# Tuning a nanobody against a histidine kinase/HSP90-like ATPase domain

The target is a histidine kinase/HSP90-like ATPase domain-containing protein from Bacteroidota.

Target sequence, possibly one domain of the protein: MKSYDVIINHKGNIDLAVIDSILLRLKNYIQDKQLDIVTRKRLYTLAVECLDNIYKHADNLEFHQDMFVEFPPRFIIEKIGEDYMIHTGNVIFEKNKEKITNKINKINSHDQNEINKLYKRALMHAEISDKGGAGLGLIVMARSTGQKIKYDFEKINDKFFYFAMQLTLKK

Starting nanobody, numbered sequentially along the chain: QVQLQESGGGLVQAGGSLRLSCKASGINFDFLRFTWYRQAPGKERELVALINAFDTTYTVDSVKGRFTISRDNVQNTVYLEMNNLKPEDTAVYYCNALHIARSIEYWGQGTQVTVSS

Predicted structure:
């Protein structure tokens, strides 16, 4: 038997209250479906890192709230068979596009052993406390999934791009 | 501009096989979810099979075991292998691409599949 379910489908601003609400809905799903401890931990960890990443970018866009109408933040979790898929979307400054691209491509060039080494090195440097730790979040995403991070950029104008990511948790 | 071009349809006898292709251009193919839909005369369009960006697939029960969806990220092409075709498989088959975060769909023009008894 094969299933196709949408677990979370959020469209709109993502502030701390919204993050708490989304994570509560995910906890309820995890409990209701009685997910095994490994899947539960990985799925929740991915959700936290993805939502934090969206939040950090949205926080920097305070004066540009009108773009959230046409290019809203998105956070989506779906399940196909035994696989989970997380989709994100948010506006970013154009000046951050190359930096994000380079970080993701560097992470994607590493196998799982190399990702574990990057993770341990990043923890030893203790740069997790603020927005400067965004690179650690991407490492955690790659470590949790064991899969490459897929991404897409759509140019909005000279100052902004729409940044989308896809992650999968395969069984 | 994003374009989807279906091909491979035609007339085939029951029990036969066809392979549909959907060539995509002007898009980040690797990032999209693809779905084959079909619509028989007088019926609503229905989902047949889908494949996501990580090659996870879903196929509806009525064609499970007979139809297989796949994708080739080098050729930017999605396939629907249709085996053991039945007259009730007769329909126009449509390729659909979805950018999930943007909620944007792209549609091909469709290709006719006719299965004669």

Every complex described here is a computed model, and every binding outcome is a prediction rather than a measurement.

## Mutant 1

Q: With the starting nanobody as the reference, what do F31→L in CDR1 and R102→Y in CDR3 do?

A: The mutant ranks far lower. In the reference, the binder's F31 lies against target residues K150 to D152 and A164 to Q166, while its R102 rests on target F71 and Y162 and forms a salt bridge with E154. The mutant cannot be placed reliably on the target, so its contacts are unknown, and either mutation could be responsible.

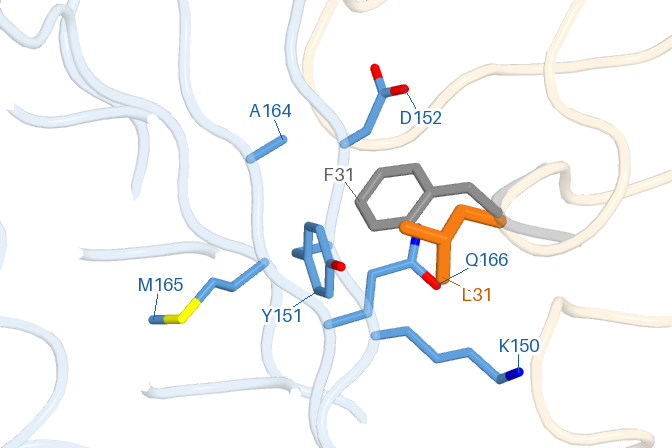
F31→L, laid onto the reference pose near target K150, D152 and Q166, with the old side chain gray, the new one orange and target residues blue. Each close-up shows one of several predicted models, with close polar atoms joined by dashes; the text goes by what most predictions agree on, which may be fewer bonds.

## Mutant 2

Q: How does the binder fare with N52→F and T56→S, both in CDR2?

A: It is predicted to bind much more weakly. Binder F52 keeps the contact with target M85 and also reaches Y4 and I80. However, S56 only grazes the target, losing threonine's hydrogen bonds to D83 and K170. The bulky ring may push the loop out of place, although this pair cannot separate the two effects.

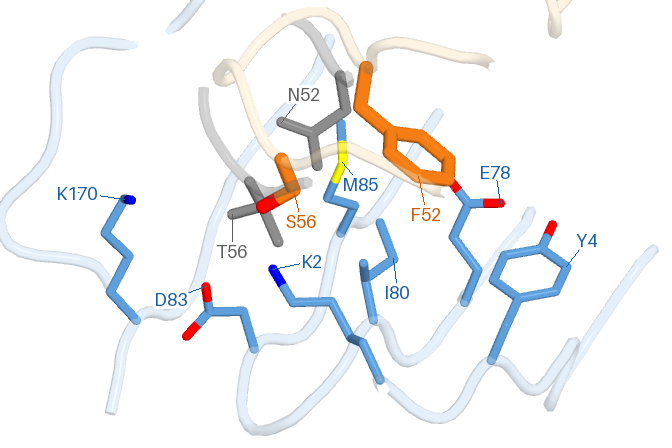
N52→F and T56→S near target Y4, I80, D83, M85 and K170.

## Mutant 3

Q: What happens with F31→L alone?

A: The mutant ranks far lower. The binder shifts on the target, and L31 meets target E154 instead of the patch that phenylalanine covers. Its backbone hydrogen bond to target Q166 disappears, as does the bond from binder N28 to target D152. Leucine is also hydrophobic, so shape probably matters: a flat ring may fit across these strands better than a branched chain.

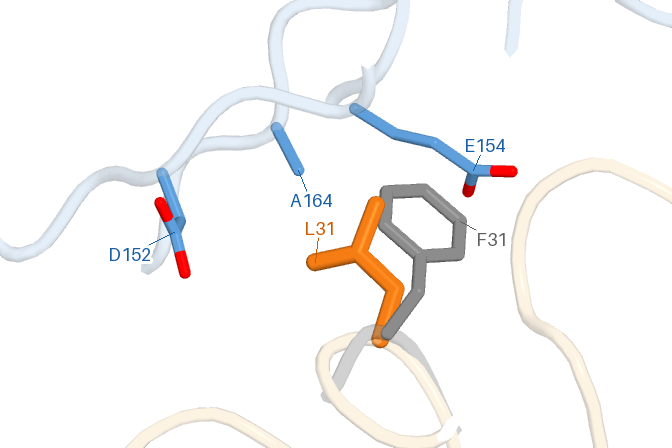
F31→L near target D152, E154 and A164, with the old binder laid onto the new pose.

## Mutant 4

Q: What comes of pairing F31→R with F54→W in CDR2?

A: Predicted binding is weaker. Binder R31 hydrogen-bonds to the backbone of target Y151, but gives up contact with A164 and M165 and brings a positive charge near K150, which may repel it. Binder W54 keeps most of phenylalanine's contacts, though not target M85. Position 31 offers the likelier explanation, but it is not isolated here.

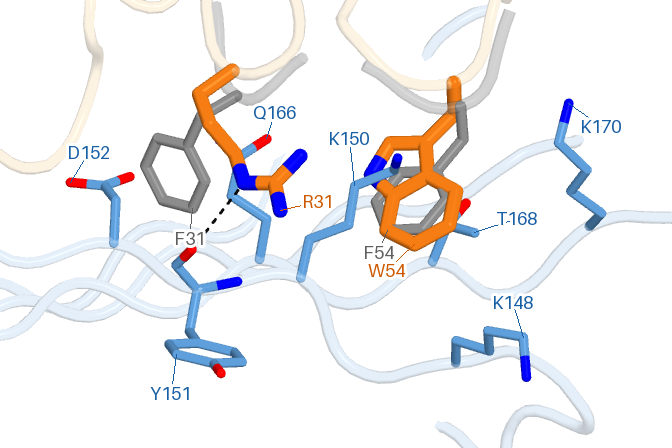
F31→R and F54→W near target K150, Y151, Q166 and T168.

## Mutant 5

Q: Does T57→W in CDR2 change the ranking?

A: It stays about the same, and the mutation is not kept. Binder residue 57 hydrogen-bonds to target K2 through its backbone, which either amino acid can do. Tryptophan adds packing against K2, while neighboring binder T56 loses its bond to target K170. These changes may be minor or may cancel out.

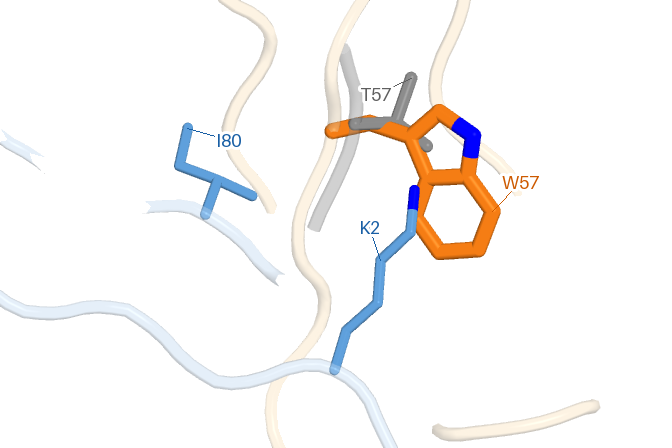
T57→W beside target K2 and I80.

## Mutant 6

Q: What if F31→M is combined with F54→L?

A: The mutant is predicted to bind far more weakly. Binder M31 touches the same target residues as phenylalanine, whereas L54 retains only its packing against T168 and its backbone bond to K170. Binder R102 also leaves target F71. Flexible methionine may be a poor substitute for a rigid ring even with the same neighbors, but the contacts do not establish which mutation causes the drop.

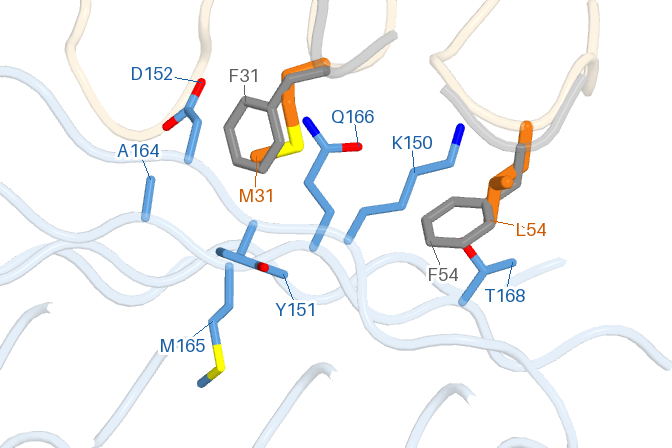
F31→M and F54→L near target K150, A164, Q166 and T168.

## Mutant 7

Q: What is the effect of N52→S in CDR2?

A: The mutant ranks higher and becomes the reference. Serine touches target M85 just as asparagine does. Binder T56 now reaches M85 too but loses its bond to K170, and binder I100 leaves target I76. A smaller residue may let CDR2 settle more comfortably, although the contacts show no clear net gain.

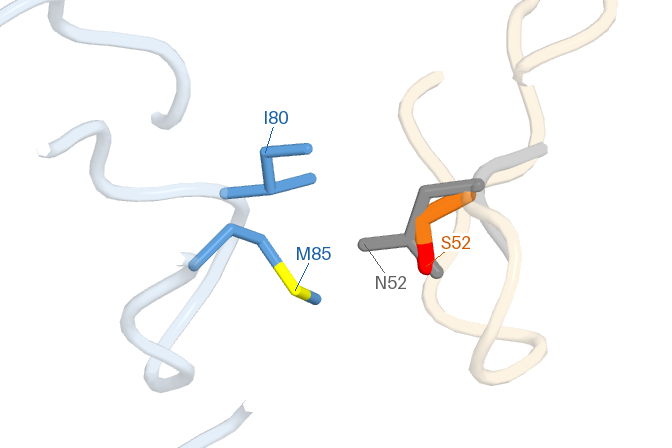
N52→S beside target I80 and M85.

## Mutant 8

Q: With S52 in place, how do the adjacent CDR2 mutations A53→L and F54→K fare?

A: They rank far lower. In the reference, both binder residues lie against target K150, and F54 extends to Q166, L167 and T168. No dependable model of the mutant complex emerges. Leucine might crowd the site, or lysine might be repelled by target K150 and K170, but both ideas are conjecture.

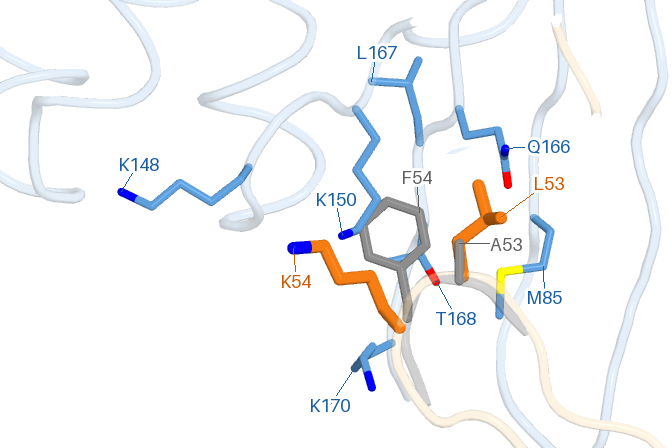
A53→L and F54→K, laid onto the reference pose near target K148, K150 and K170.

## Mutant 9

Q: What follows from R33→K in CDR1 and I100→S in CDR3?

A: Predicted binding is essentially unchanged, so the reference stays. Binder K33 preserves arginine's salt bridge to target E78 and hydrogen bond to Y4, suggesting that either long, positive side chain can serve. Binder S100 still touches target H87 despite being smaller and polar.

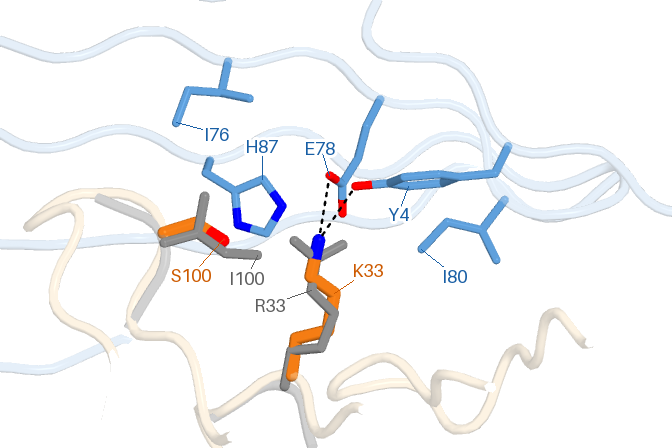
R33→K and I100→S near target Y4, E78 and H87.

## Mutant 10

Q: Where do A53→M and Y58→K, both in CDR2, leave the design?

A: It ranks far below the reference. Before the change, binder A53 sits against target K150, and Y58 against target S3 and Y4. Afterward, the binder's placement is too uncertain to read contacts from. This is another pair that enlarges residue 53, which hints at limited room there without proving it.

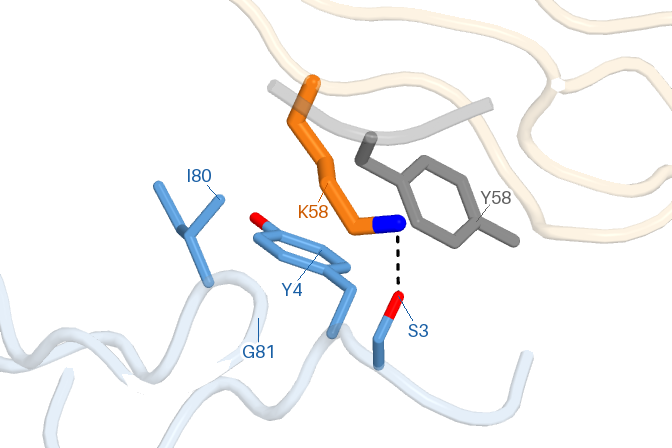
Y58→K near target S3, Y4, I80 and G81.

## Mutant 11

Q: What about F31→I together with the reversal S52→N?

A: The mutant is predicted to bind more weakly. Binder I31 keeps the backbone bond to target Q166, but its packing shrinks to D152 alone. Binder N52 still meets target M85, while T56 no longer does. Both mutations plausibly contribute, since one covers less of the strands and the other undoes a favorable change.

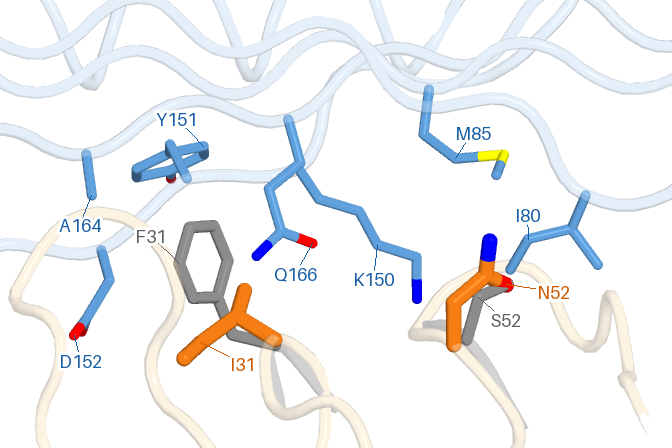
F31→I and S52→N near target M85, D152 and Q166.

## Mutant 12

Q: How does the design respond to T56→S in CDR2 and I100→V in CDR3?

A: It is predicted to bind more tightly, and both mutations enter the reference. Each removes one carbon. Binder S56 keeps its contact with target I80 and its hydrogen bond to D83, and F54 takes over its contact with M85. Binder V100 touches target I76 as well as H87. The smaller residues may fit more closely, though neither earns the credit alone. The result also casts more suspicion on N52→F in mutant 2.

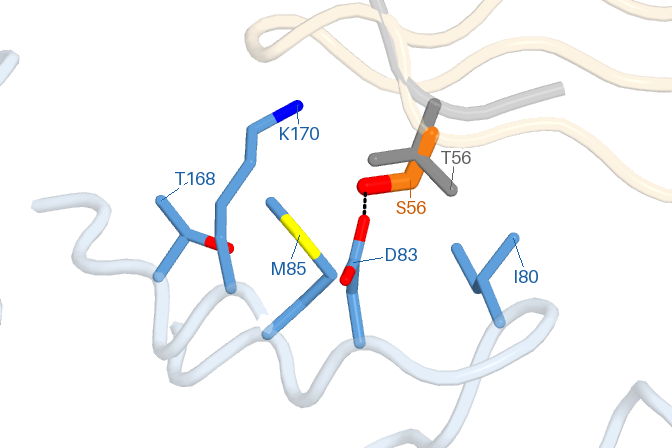
T56→S beside target I80, D83 and M85.

## Mutant 13

Q: What do F54→L and R102→I do to this reference?

A: The mutant ranks lower. Binder L54 keeps all of phenylalanine's partners this time. Binder I102 still touches target Y162, but loses F71 and cannot form the salt bridge to E154. Removing the long, charged arginine is the likelier cost, and a new hydrogen bond from binder N28 to target E154 apparently does not compensate.

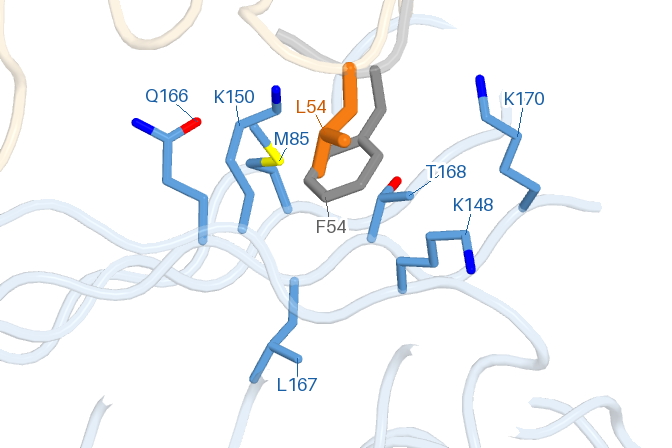
F54→L near target M85, K150, Q166 and T168.

## Mutant 14

Q: What results from D30→N in CDR1 and Y58→A in CDR2?

A: The mutant ranks higher, and both mutations are carried forward. Binder D30 scarcely reaches target K150, whereas N30 hydrogen-bonds to it through the backbone, so removing the charge sacrifices no salt bridge. Binder A58 keeps target S3 and lets go of Y4, suggesting that the tyrosine ring is dispensable. The gain could come from the new bond, the reduced bulk or both.

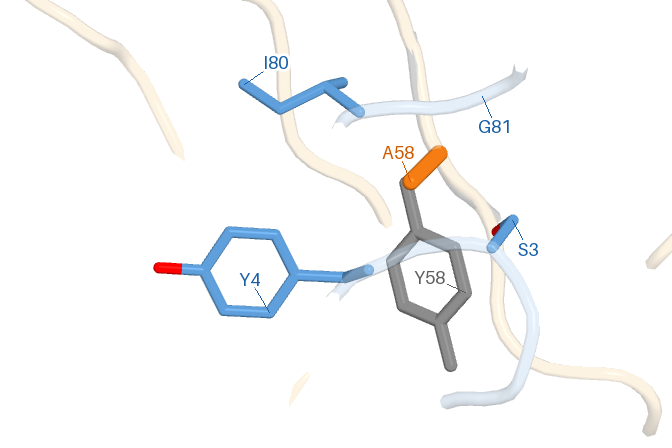
Y58→A beside target S3 and Y4.

## Mutant 15

Q: What does F54→A do on its own?

A: The ranking hardly moves, and the reference keeps F54. Alanine loses target M85, K150, Q166 and L167, but preserves the contact with T168 and the backbone bond to K170. Elsewhere, binder V60 gains target M1, and binder N30 loses its bond to K150. The ring seems to contribute less than its broad contact suggests, so lost packing at 54 is a doubtful explanation for mutant 6.

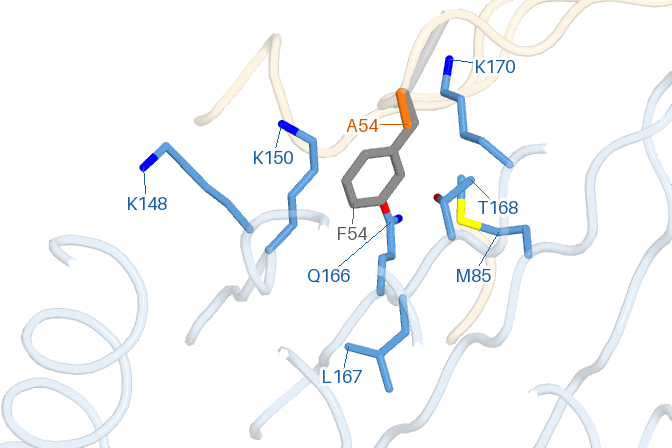
F54→A near target M85, K150, T168 and K170.

## Mutant 16

Q: How does F54→L fare alongside S103→I in CDR3?

A: Predicted binding is much weaker. The reference has a hydrogen bond from binder S103 to target R74, which an isoleucine side chain cannot make. Since position 54 tolerates alanine, S103→I is a reasonable suspect. However, the mutant has no trustworthy pose, and leucine at 54 is never tested alone.

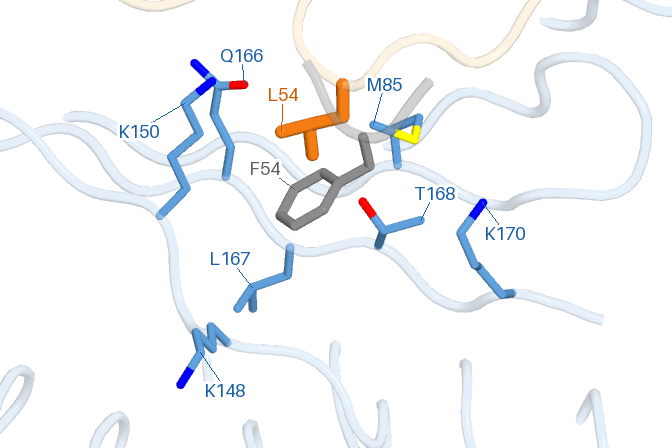
F54→L near target K150, Q166, L167 and T168.

## Mutant 17

Q: What happens with R33→Y in CDR1 and S52→I in CDR2?

A: The mutant ranks far lower. Binder Y33 hydrogen-bonds to target E78 and H87, but the salt bridge is gone. Binder I52 meets target M1, Y4 and I80 instead of M85. The binder shifts, breaking the bonds from its N28 and N30 to target D152 and K150. Lost charge at 33, added bulk at 52 or both may drive the move.

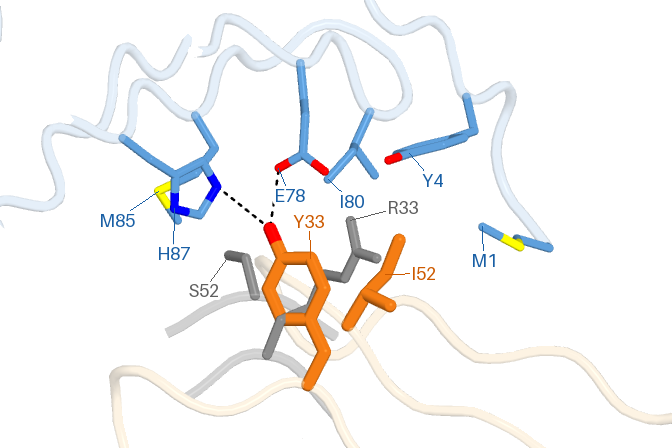
R33→Y and S52→I near target Y4, E78, M85 and H87.

## What the predictions favor

The best design is mutant 14, which carries D30→N, N52→S, T56→S, Y58→A and I100→V. It ranks far higher than the starting nanobody, and its interface is modeled with confidence.

Final sequence: QVQLQESGGGLVQAGGSLRLSCKASGINFNFLRFTWYRQAPGKERELVALISAFDSTATVDSVKGRFTISRDNVQNTVYLEMNNLKPEDTAVYYCNALHVARSIEYWGQGTQVTVSS

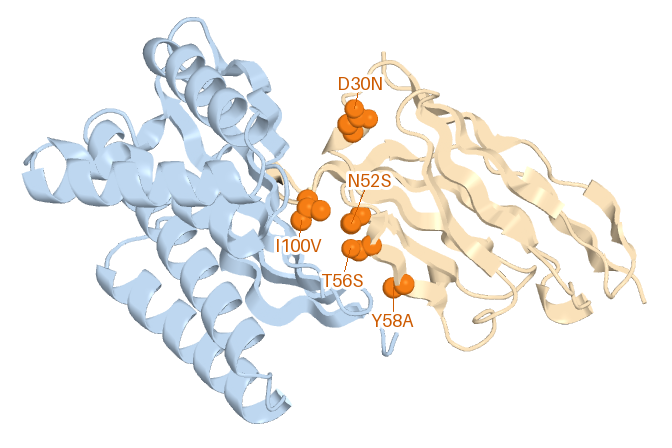
The final complex, with the target pale blue, the binder pale orange and the side chains that differ from the start as orange spheres.

The predictions favor a binder that lays phenylalanine at position 31 across the target strands bearing K150 to D152 and A164 to Q166. Every mutant replacing it ranks lower, although only leucine is tested alone. They also appear to favor polar partners for the target's charges: arginine or lysine at binder position 33 for E78, arginine at 102 for E154, and serine at 103 for R74. Binder N28 and H99 hydrogen-bond to target D152, but neither is varied.

Elsewhere, the predictions lean toward small binder side chains. Serine at 52, against target M85, has the most direct support. Serine at 56, alanine at 58 and valine at 100 come from favorable pairs, as does neutral asparagine at 30. Position 54 accepts phenylalanine or alanine, both keeping the backbone bond to target K170.

The clearest change to avoid is replacing the binder's F31. On the evidence of paired mutations, the predictions also disfavor bulk at 52 or 53 and the loss of the charged or hydrogen-bonding groups at 33, 102 and 103.